Biochemist: The target is 50S ribosomal protein L29 from Planctomycetota: MSIQNNHELAVTRKKLRLLEERVATLKGQSAADPHVRALTLRSLKSLVNQLREEIARYTAGMGARSTG

The starting binder is a nanobody, numbered sequentially along its chain: QVQLVESGGGLVQAGGSLRLSCAASGRTSNTFAIGWFRQAPGKEREIVGAIFLTGGPTYYADSVRGRVTISRDYAQNTVYLQMNSLKPEDTAVYYCAALDVFNVGNILNPANYAYWGQGTQVTVSS

Backbone model:
């Protein structure tokens, strides 16, 4: 998903914060099934990185357009 | 709101194969994972496997590992469960379910899945 406006940016930043909190929570917990926990963390971290990259691309484009 | 519809169930002889489909529609942009679950008569609903829509390895329960494959068709917004070497013990109603990114937790727990299909019956005869 590509961020196209400031509303989508705000929604994406909120989603990123919630996912980062979820990653931290799962890393700090004992797991009944360590394999399932590892797979879940791997996929969450991948999504976190994807959202960080999408935000960085959008904000870099904003910086280029609005740099005075 | 995510809507899920399973199809492809039926009667098959032991050793046979079936492919189940889970067609997803509605607001799927926040779906973290699609899980396949099954429920045999008198038993609790149990996970068969799950595919993470963000990528990465697919999860399979030990009871089906090596006999099932979950795959995704992005163009049709459909997830498949390919089942091979079917056994009478695989007889159950099979459900697909969607896990929202805001409810990520133990993917094995059906309670974490907000959206469910109606289910499709798979019957494996000996």
């Amino acid at each position: 998903m590509s961020i196209q406006n400031n509303h989508e940016l705000a929604v994406t930043r909120k989603k990123l914060r919630l996912l980062e909190e979820r990653v931290a929570t799962l890393k700090g917990q004992s797991a009944a099934d360590p394999h399932v926990r590892a797979l879940t963390l791997r996929s969450l971290k991948s999504l976190v990185n994807q959202l960080r990259e999408e935000i960085a691309r959008y904000t870099a484009g904003m910086g280029a357009r609005s740099t005075g | 709101q995510v809507q899920l519809v399973e199809s492809g169930g039926g009667l098959v002889q032991a050793g046979g194969s079936l492919r189940l489909s889970c067609a997803a529609s509605g607001r799927t942009s926040n779906t973290f994972a699609i899980g396949w679950f099954r429920q045999a008569p008198g038993k609790e609903r149990e996970i068969v496997g799950a595919i993470f829509l963000t990528g990465g390895p697919t999860y399979y329960a030990d009871s089906v590992r090596g006999r099932v494959t979950i795959s995704r068709d992005y163009a049709q917004n459909t997830v498949y469960l390919q089942m091979n070497s079917l056994k009478p013990e695989d007889t159950a109603v099979y459900y697909c379910a969607a896990l929202d990114v805001f409810n990520v937790g133990n993917i094995l727990n059906p309670a974490n899945y907000a959206y469910w299909g109606q289910g499709t019956q798979v019957t494996v005869s000996s």

Structural biologist: All structures and binding outcomes here are computed predictions rather than measurements.

Biochemist: True or false: in the first trial, V101->L strengthens predicted binding.

Structural biologist: False; predicted binding gets weaker. In the binder's CDR3, V101 rests against target K15. Leucine also reaches target L19 and L47, while binder Y59 loses touch with target H35. The contacts don't clearly explain the decline, and valine stays.

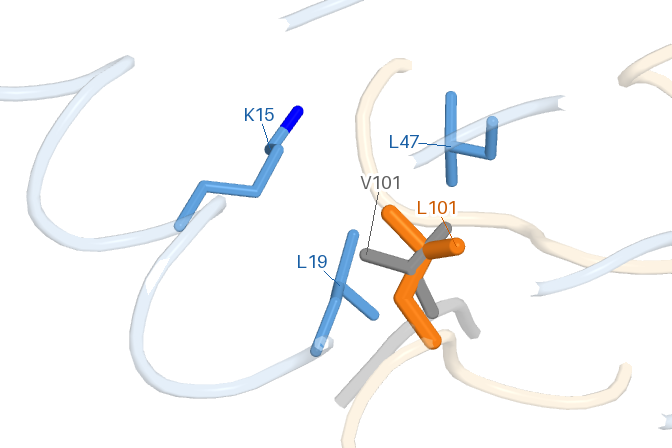
V101->L beside target K15, L19 and L47, with the old side chain gray, the new one orange and target residues blue. Throughout, dashed lines are the polar contacts of just the one model drawn; a bond that most other predictions lack is treated as absent in the text.

Biochemist: Could T54->L give the binder a tighter hold in the model?

Structural biologist: No, a looser predicted hold. T54, in CDR2, hydrogen-bonds to target S43, including its backbone, and lies against target L47. Leucine has no hydroxyl and keeps only the L47 contact, and binder Y59 again leaves H35. Trading a small polar group for bulk probably fits poorly here, so the parent sequence stands.

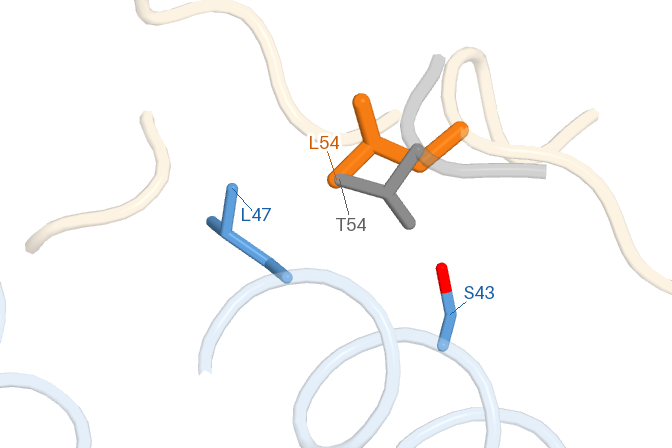
T54->L with target S43 and L47.

Biochemist: For predicted binding, is N30->Q/F32->H an upgrade or a downgrade?

Structural biologist: A large predicted downgrade, and both mutations are dropped. In CDR1, N30 hydrogen-bonds to target K15, and F32 nestles against target T40, S43 and L44. The variant has no reliable docked arrangement, so I can't describe new contacts or divide the blame.

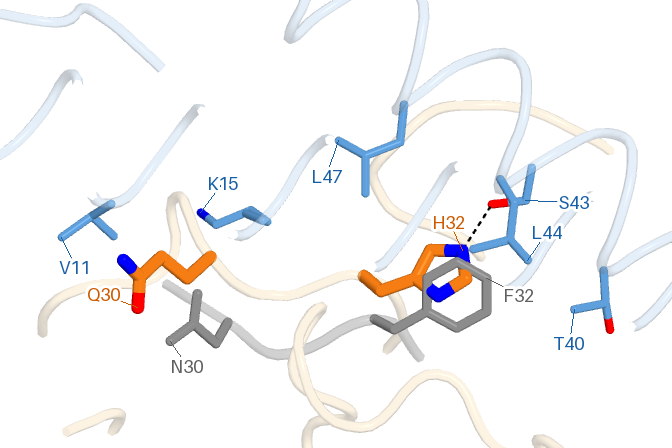
N30->Q/F32->H with target K15, T40, S43 and L44.

Biochemist: Does G55->N impair modelled binding?

Structural biologist: No, it improves modelled binding. This CDR2 glycine only grazes target S43, whereas asparagine sits against it and forms a hydrogen bond, a natural pairing of amide and hydroxyl. That seems to outweigh the losses nearby: binder T54 gives up a bond to S43 while gaining contact with target S46, and binder P57 eases off target L39 and R42. N55 joins the parent sequence.

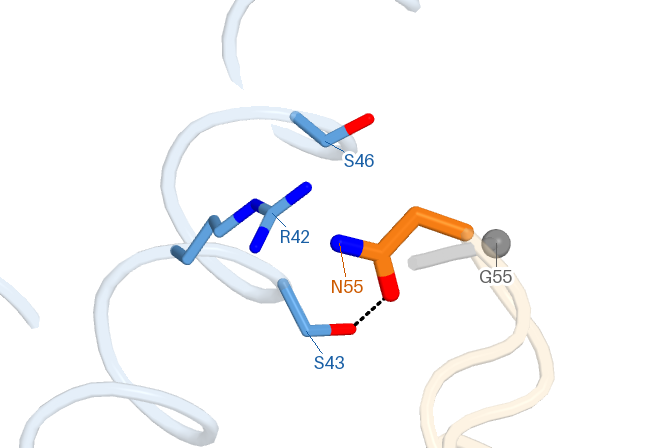
G55->N with target R42, S43 and S46.

Biochemist: How does predicted binding shift, if at all, with P57->A?

Structural biologist: It doesn't shift appreciably in the prediction. Proline and alanine at this CDR2 position both just brush target L39, so there is probably little to lose. Binder T54 swaps its S46 contact for a bond to the S43 backbone, and binder Y59 gains contact with L39. Proline stays.

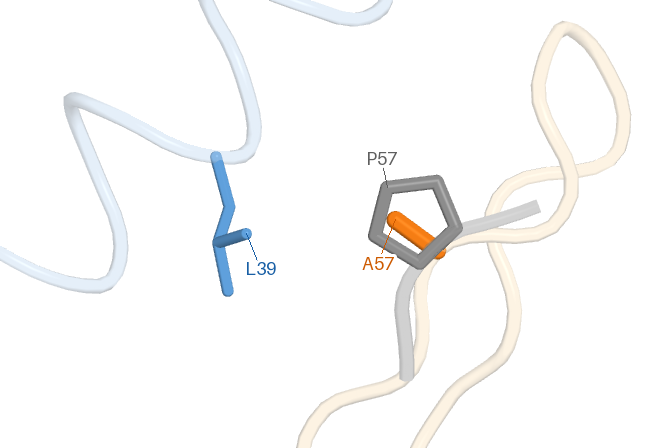
P57->A with target L39.

Biochemist: True or false: N55->T strengthens binding in the model.

Structural biologist: False; modelled binding weakens, so asparagine remains. Threonine touches and hydrogen-bonds to target S43, as asparagine does, though binder T54 loses target S46. Its branched shape may suit the loop less well, but the contacts say little.

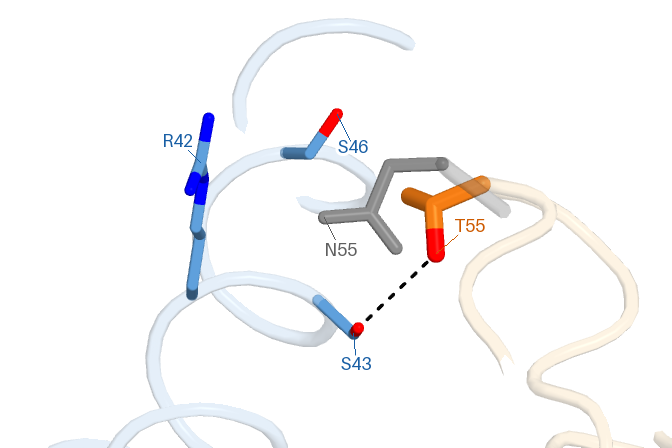
N55->T with target R42, S43 and S46.

Biochemist: Could F32->Y tighten the predicted hold?

Structural biologist: No, the predicted hold is far looser. Tyrosine still meets target S43 and L44, but replaces the packing against T40 with a hydrogen bond to its backbone. Binder T54 trades S46 for a bond to S43, and binder V101 gains contact with target K15. Despite those new bonds, the site may have little room for a hydroxyl on the ring. Phenylalanine stays.

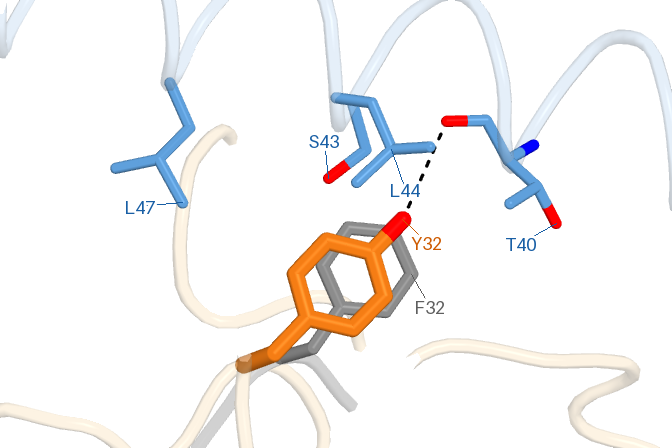
F32->Y with target T40, S43, L44 and L47.

Biochemist: Is F52->Y/T54->S an upgrade or a downgrade in the predictions?

Structural biologist: A predicted upgrade, and both enter the parent sequence. In CDR2, Y52 preserves phenylalanine's contacts with target L39, T40 and S43 and adds a hydrogen bond to T40. Where T54 leaned on target S46 and L47, S54 keeps L47, bonds to S43, including its backbone, and uses its own backbone to bond to target Q50. Binder N55 picks up S46, and V101 contacts K15. Hydroxyls plausibly suit this polar stretch of helix, but neither mutation can take the credit alone.

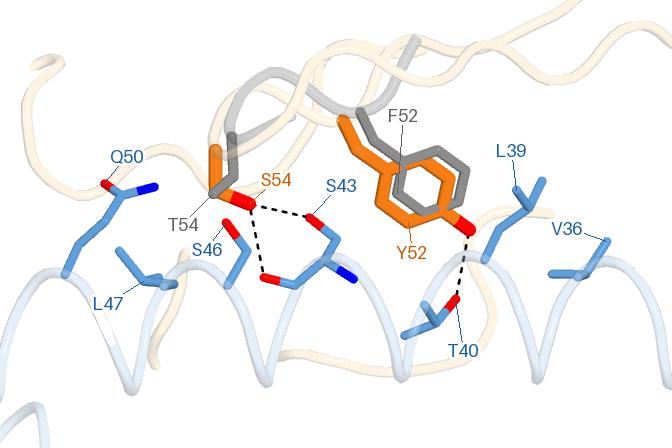
F52->Y/T54->S with target L39, T40, S43, L47 and Q50.

Biochemist: Does S54->V/N106->D impair predicted binding?

Structural biologist: No; predicted binding is about intact, and the parent sequence is retained. Valine exchanges serine's hydrogen bonds for packing against target S46 and L47. In CDR3, N106 only skims target V36, and aspartate makes no lasting contact. Binder N55 loses S46 and V101 loses K15. Serine's bonds appear dispensable in this pairing, though one mutation could be masking the other.

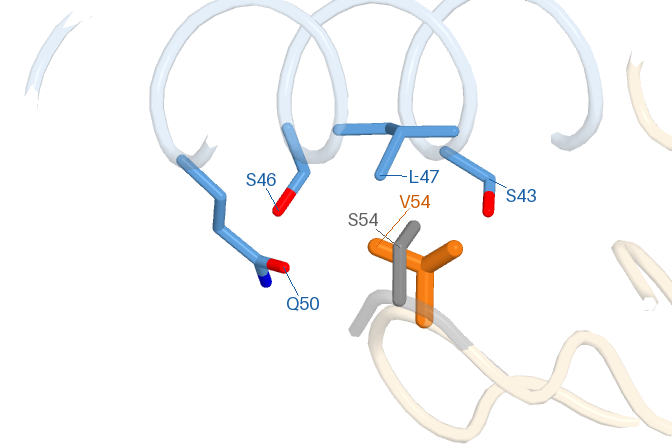
S54->V with target S43, S46, L47 and Q50.

Biochemist: Which way does modelled binding move, if at all, with F32->W?

Structural biologist: Sharply downward in the model, so the mutation is discarded. Phenylalanine fits against target T40, S43 and L44, while tryptophan yields no trustworthy complex. Together with the tyrosine result, this suggests a snug site that resists larger rings.

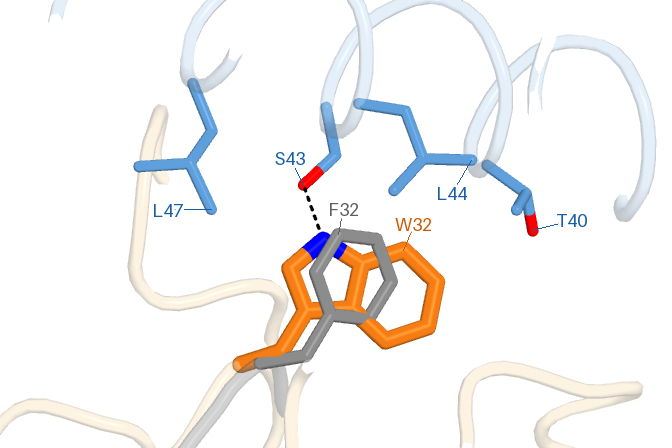
F32->W with target T40, S43, L44 and L47.

Biochemist: True or false: N55->D strengthens predicted binding.

Structural biologist: False; predicted binding is essentially unchanged. Aspartate keeps asparagine's contacts with target S43 and S46 and adds a salt bridge to target R42. Meanwhile, binder S54 loses its bonds to S43 and forms new ones to S46, Q50 and the L47 backbone. The cost of pulling a charge out of water may offset the bridge. N55 stays.

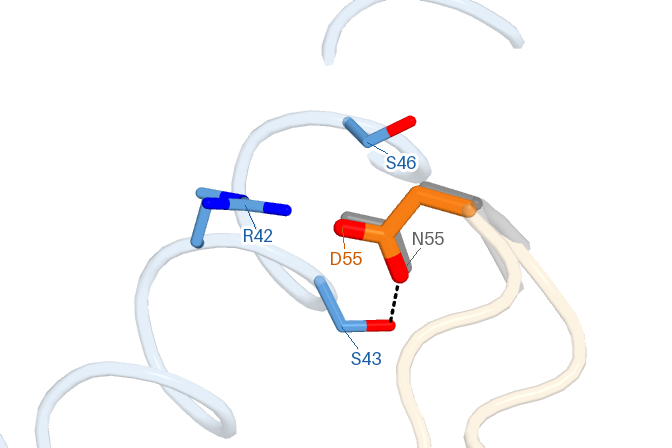
N55->D with target R42, S43 and S46.

Biochemist: Could S54->T/N55->G give a tighter modelled hold?

Structural biologist: No, a looser one is predicted, and neither is kept. Threonine touches target S46 and L47 and bonds to S43 through its own backbone, but the Q50 bond is gone. Glycine surrenders asparagine's hold on S43 and scarcely reaches S46. That fits the earlier gain from N55, although this trial doesn't separate the two mutations.

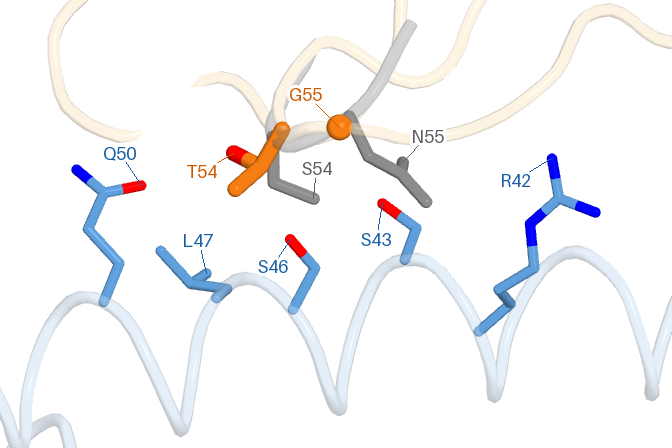
S54->T/N55->G with target S43, S46, L47 and Q50.

Biochemist: For computed binding, is Y52->L/S54->L an upgrade or a downgrade?

Structural biologist: A computed downgrade, so the parent sequence stands. L52 touches only target L39, giving up the tyrosine's contacts with T40 and S43. L54 lies against target S46 and L47 without serine's hydrogen bonds, and binder N55 stops packing against S43 and S46. Either leucine, or both, could be responsible.

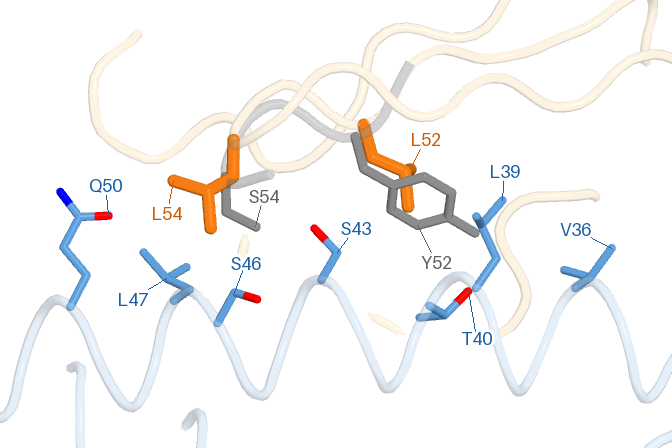
Y52->L/S54->L with target L39, T40, S43, S46 and L47.

Biochemist: Does P57->L impair binding in the prediction?

Structural biologist: No, predicted binding improves, and L57 enters the parent sequence. Proline hardly reaches target L39, but leucine settles against both L39 and R42. Binder Y59 gains contact with target H35 and L39, while S54 loses one bond to S43. The longer nonpolar side chain probably covers surface that proline and alanine leave open.

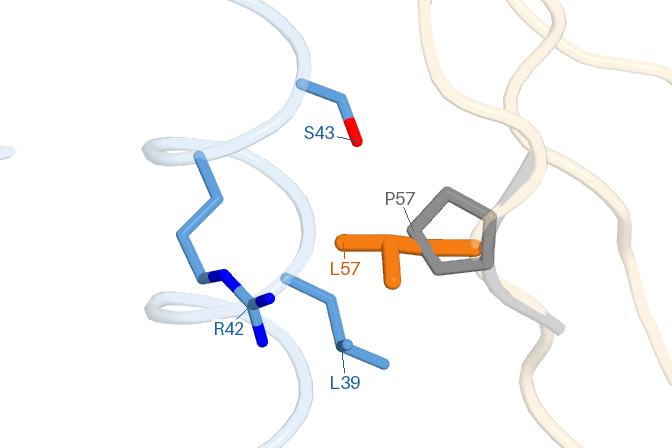
P57->L with target L39, R42 and S43.

Biochemist: How does predicted binding respond to S54->L by itself?

Structural biologist: It is predicted to fall steeply, so serine stays. Leucine contacts target S46 and L47 but forfeits the bonds to Q50 and the S43 backbone. Binder N55 also loses its bond to S43, and V101 leaves target K15. Since the smaller valine is tolerated alongside N106->D, leucine's bulk may be part of the trouble.

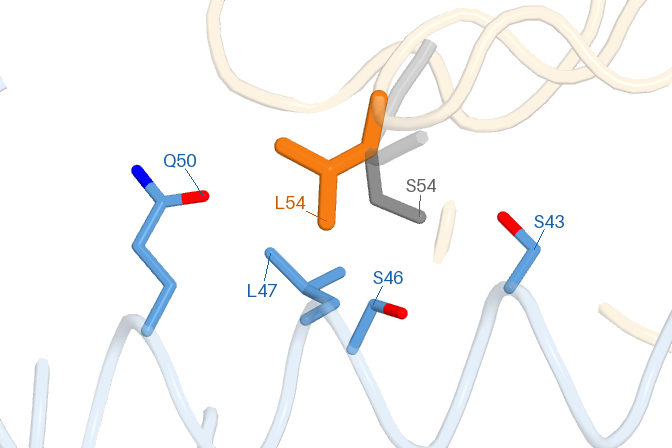
S54->L with target S43, S46, L47 and Q50.

Biochemist: True or false: S54->G strengthens modelled binding.

Structural biologist: False; modelled binding gets weaker. Glycine loses serine's contacts with target S43, L47 and Q50, and only grazes S46. The position seems to need some side chain, and glycine may also make the loop floppier. Serine remains.

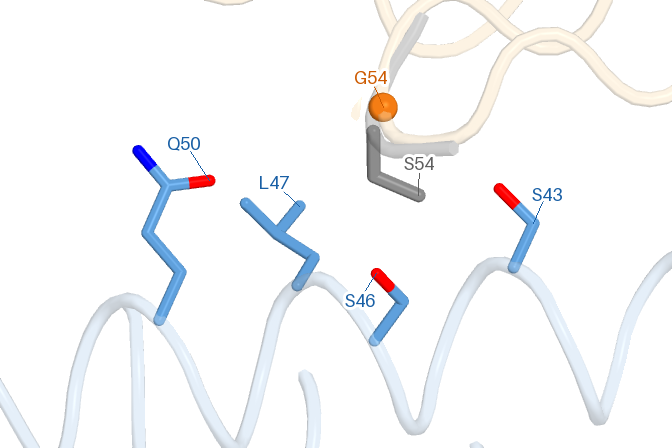
S54->G with target S43, S46, L47 and Q50.

Biochemist: Could Y52->G give a tighter predicted hold?

Structural biologist: No, a far looser one is predicted, with no dependable binding arrangement. Removing the ring that spans target L39, T40 and S43, along with its bond to T40, probably takes away a main anchor. Tyrosine stays.

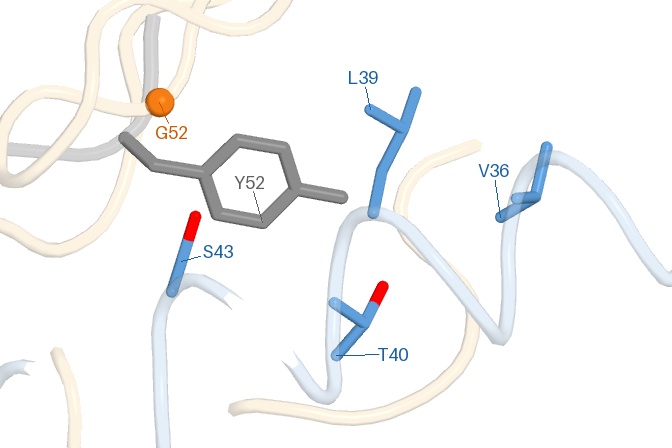
Y52->G with target V36, L39, T40 and S43.

Biochemist: Is L57->I a predicted upgrade or downgrade?

Structural biologist: Neither; a sideways move in the prediction. Both side chains rest on target L39 and R42, which suggests that nonpolar size matters more than branching. Leucine is kept.

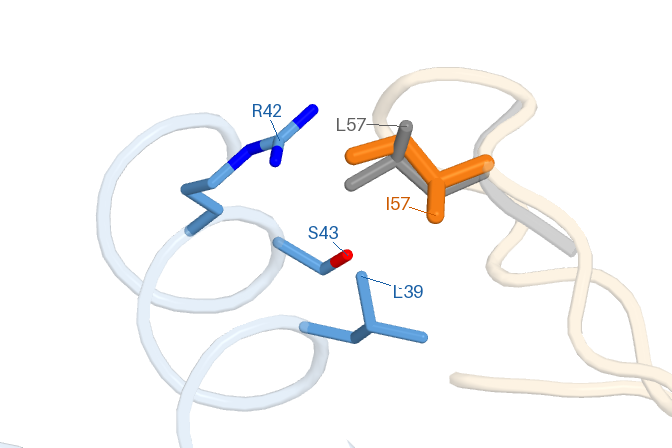
L57->I with target L39, R42 and S43.

Biochemist: Which design comes out best overall?

Structural biologist: The one carrying F52->Y/T54->S/G55->N/P57->L, all in CDR2. Its interface is confidently modelled, and it is predicted to bind far better than the start: QVQLVESGGGLVQAGGSLRLSCAASGRTSNTFAIGWFRQAPGKEREIVGAIYLSNGLTYYADSVRGRVTISRDYAQNTVYLQMNSLKPEDTAVYYCAALDVFNVGNILNPANYAYWGQGTQVTVSS

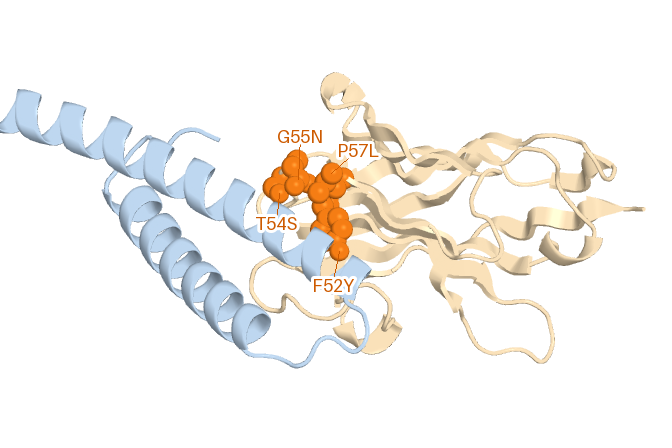
The final complex, with the target pale blue, the binder pale orange and side chains that differ from the start as orange spheres.

Biochemist: What does this target want from a binder?

Structural biologist: The predictions favor two aromatic anchors on the target's helix: binder F32 against T40, S43 and L44, and binder Y52 across L39, T40 and S43. They favor small S54 near target S43, L47 and Q50, asparagine or aspartate at binder position 55 bonding to S43, and leucine or isoleucine at 57 covering target L39 and R42.

Around that core, binder N30 and V101 meet target K15, F102 meets L18, and V104 meets R22 and L44. Binder Y59 covers target H35, V36 and L39, with I107 and L108 also on V36. Most of these positions are never varied, so their preferences remain open.

In the binder, the predictions argue against larger rings at 32, glycine at 52, leucine or glycine at 54, threonine or glycine at 55, and leucine at 101. They also show that an added hydrogen bond or salt bridge need not improve modelled binding.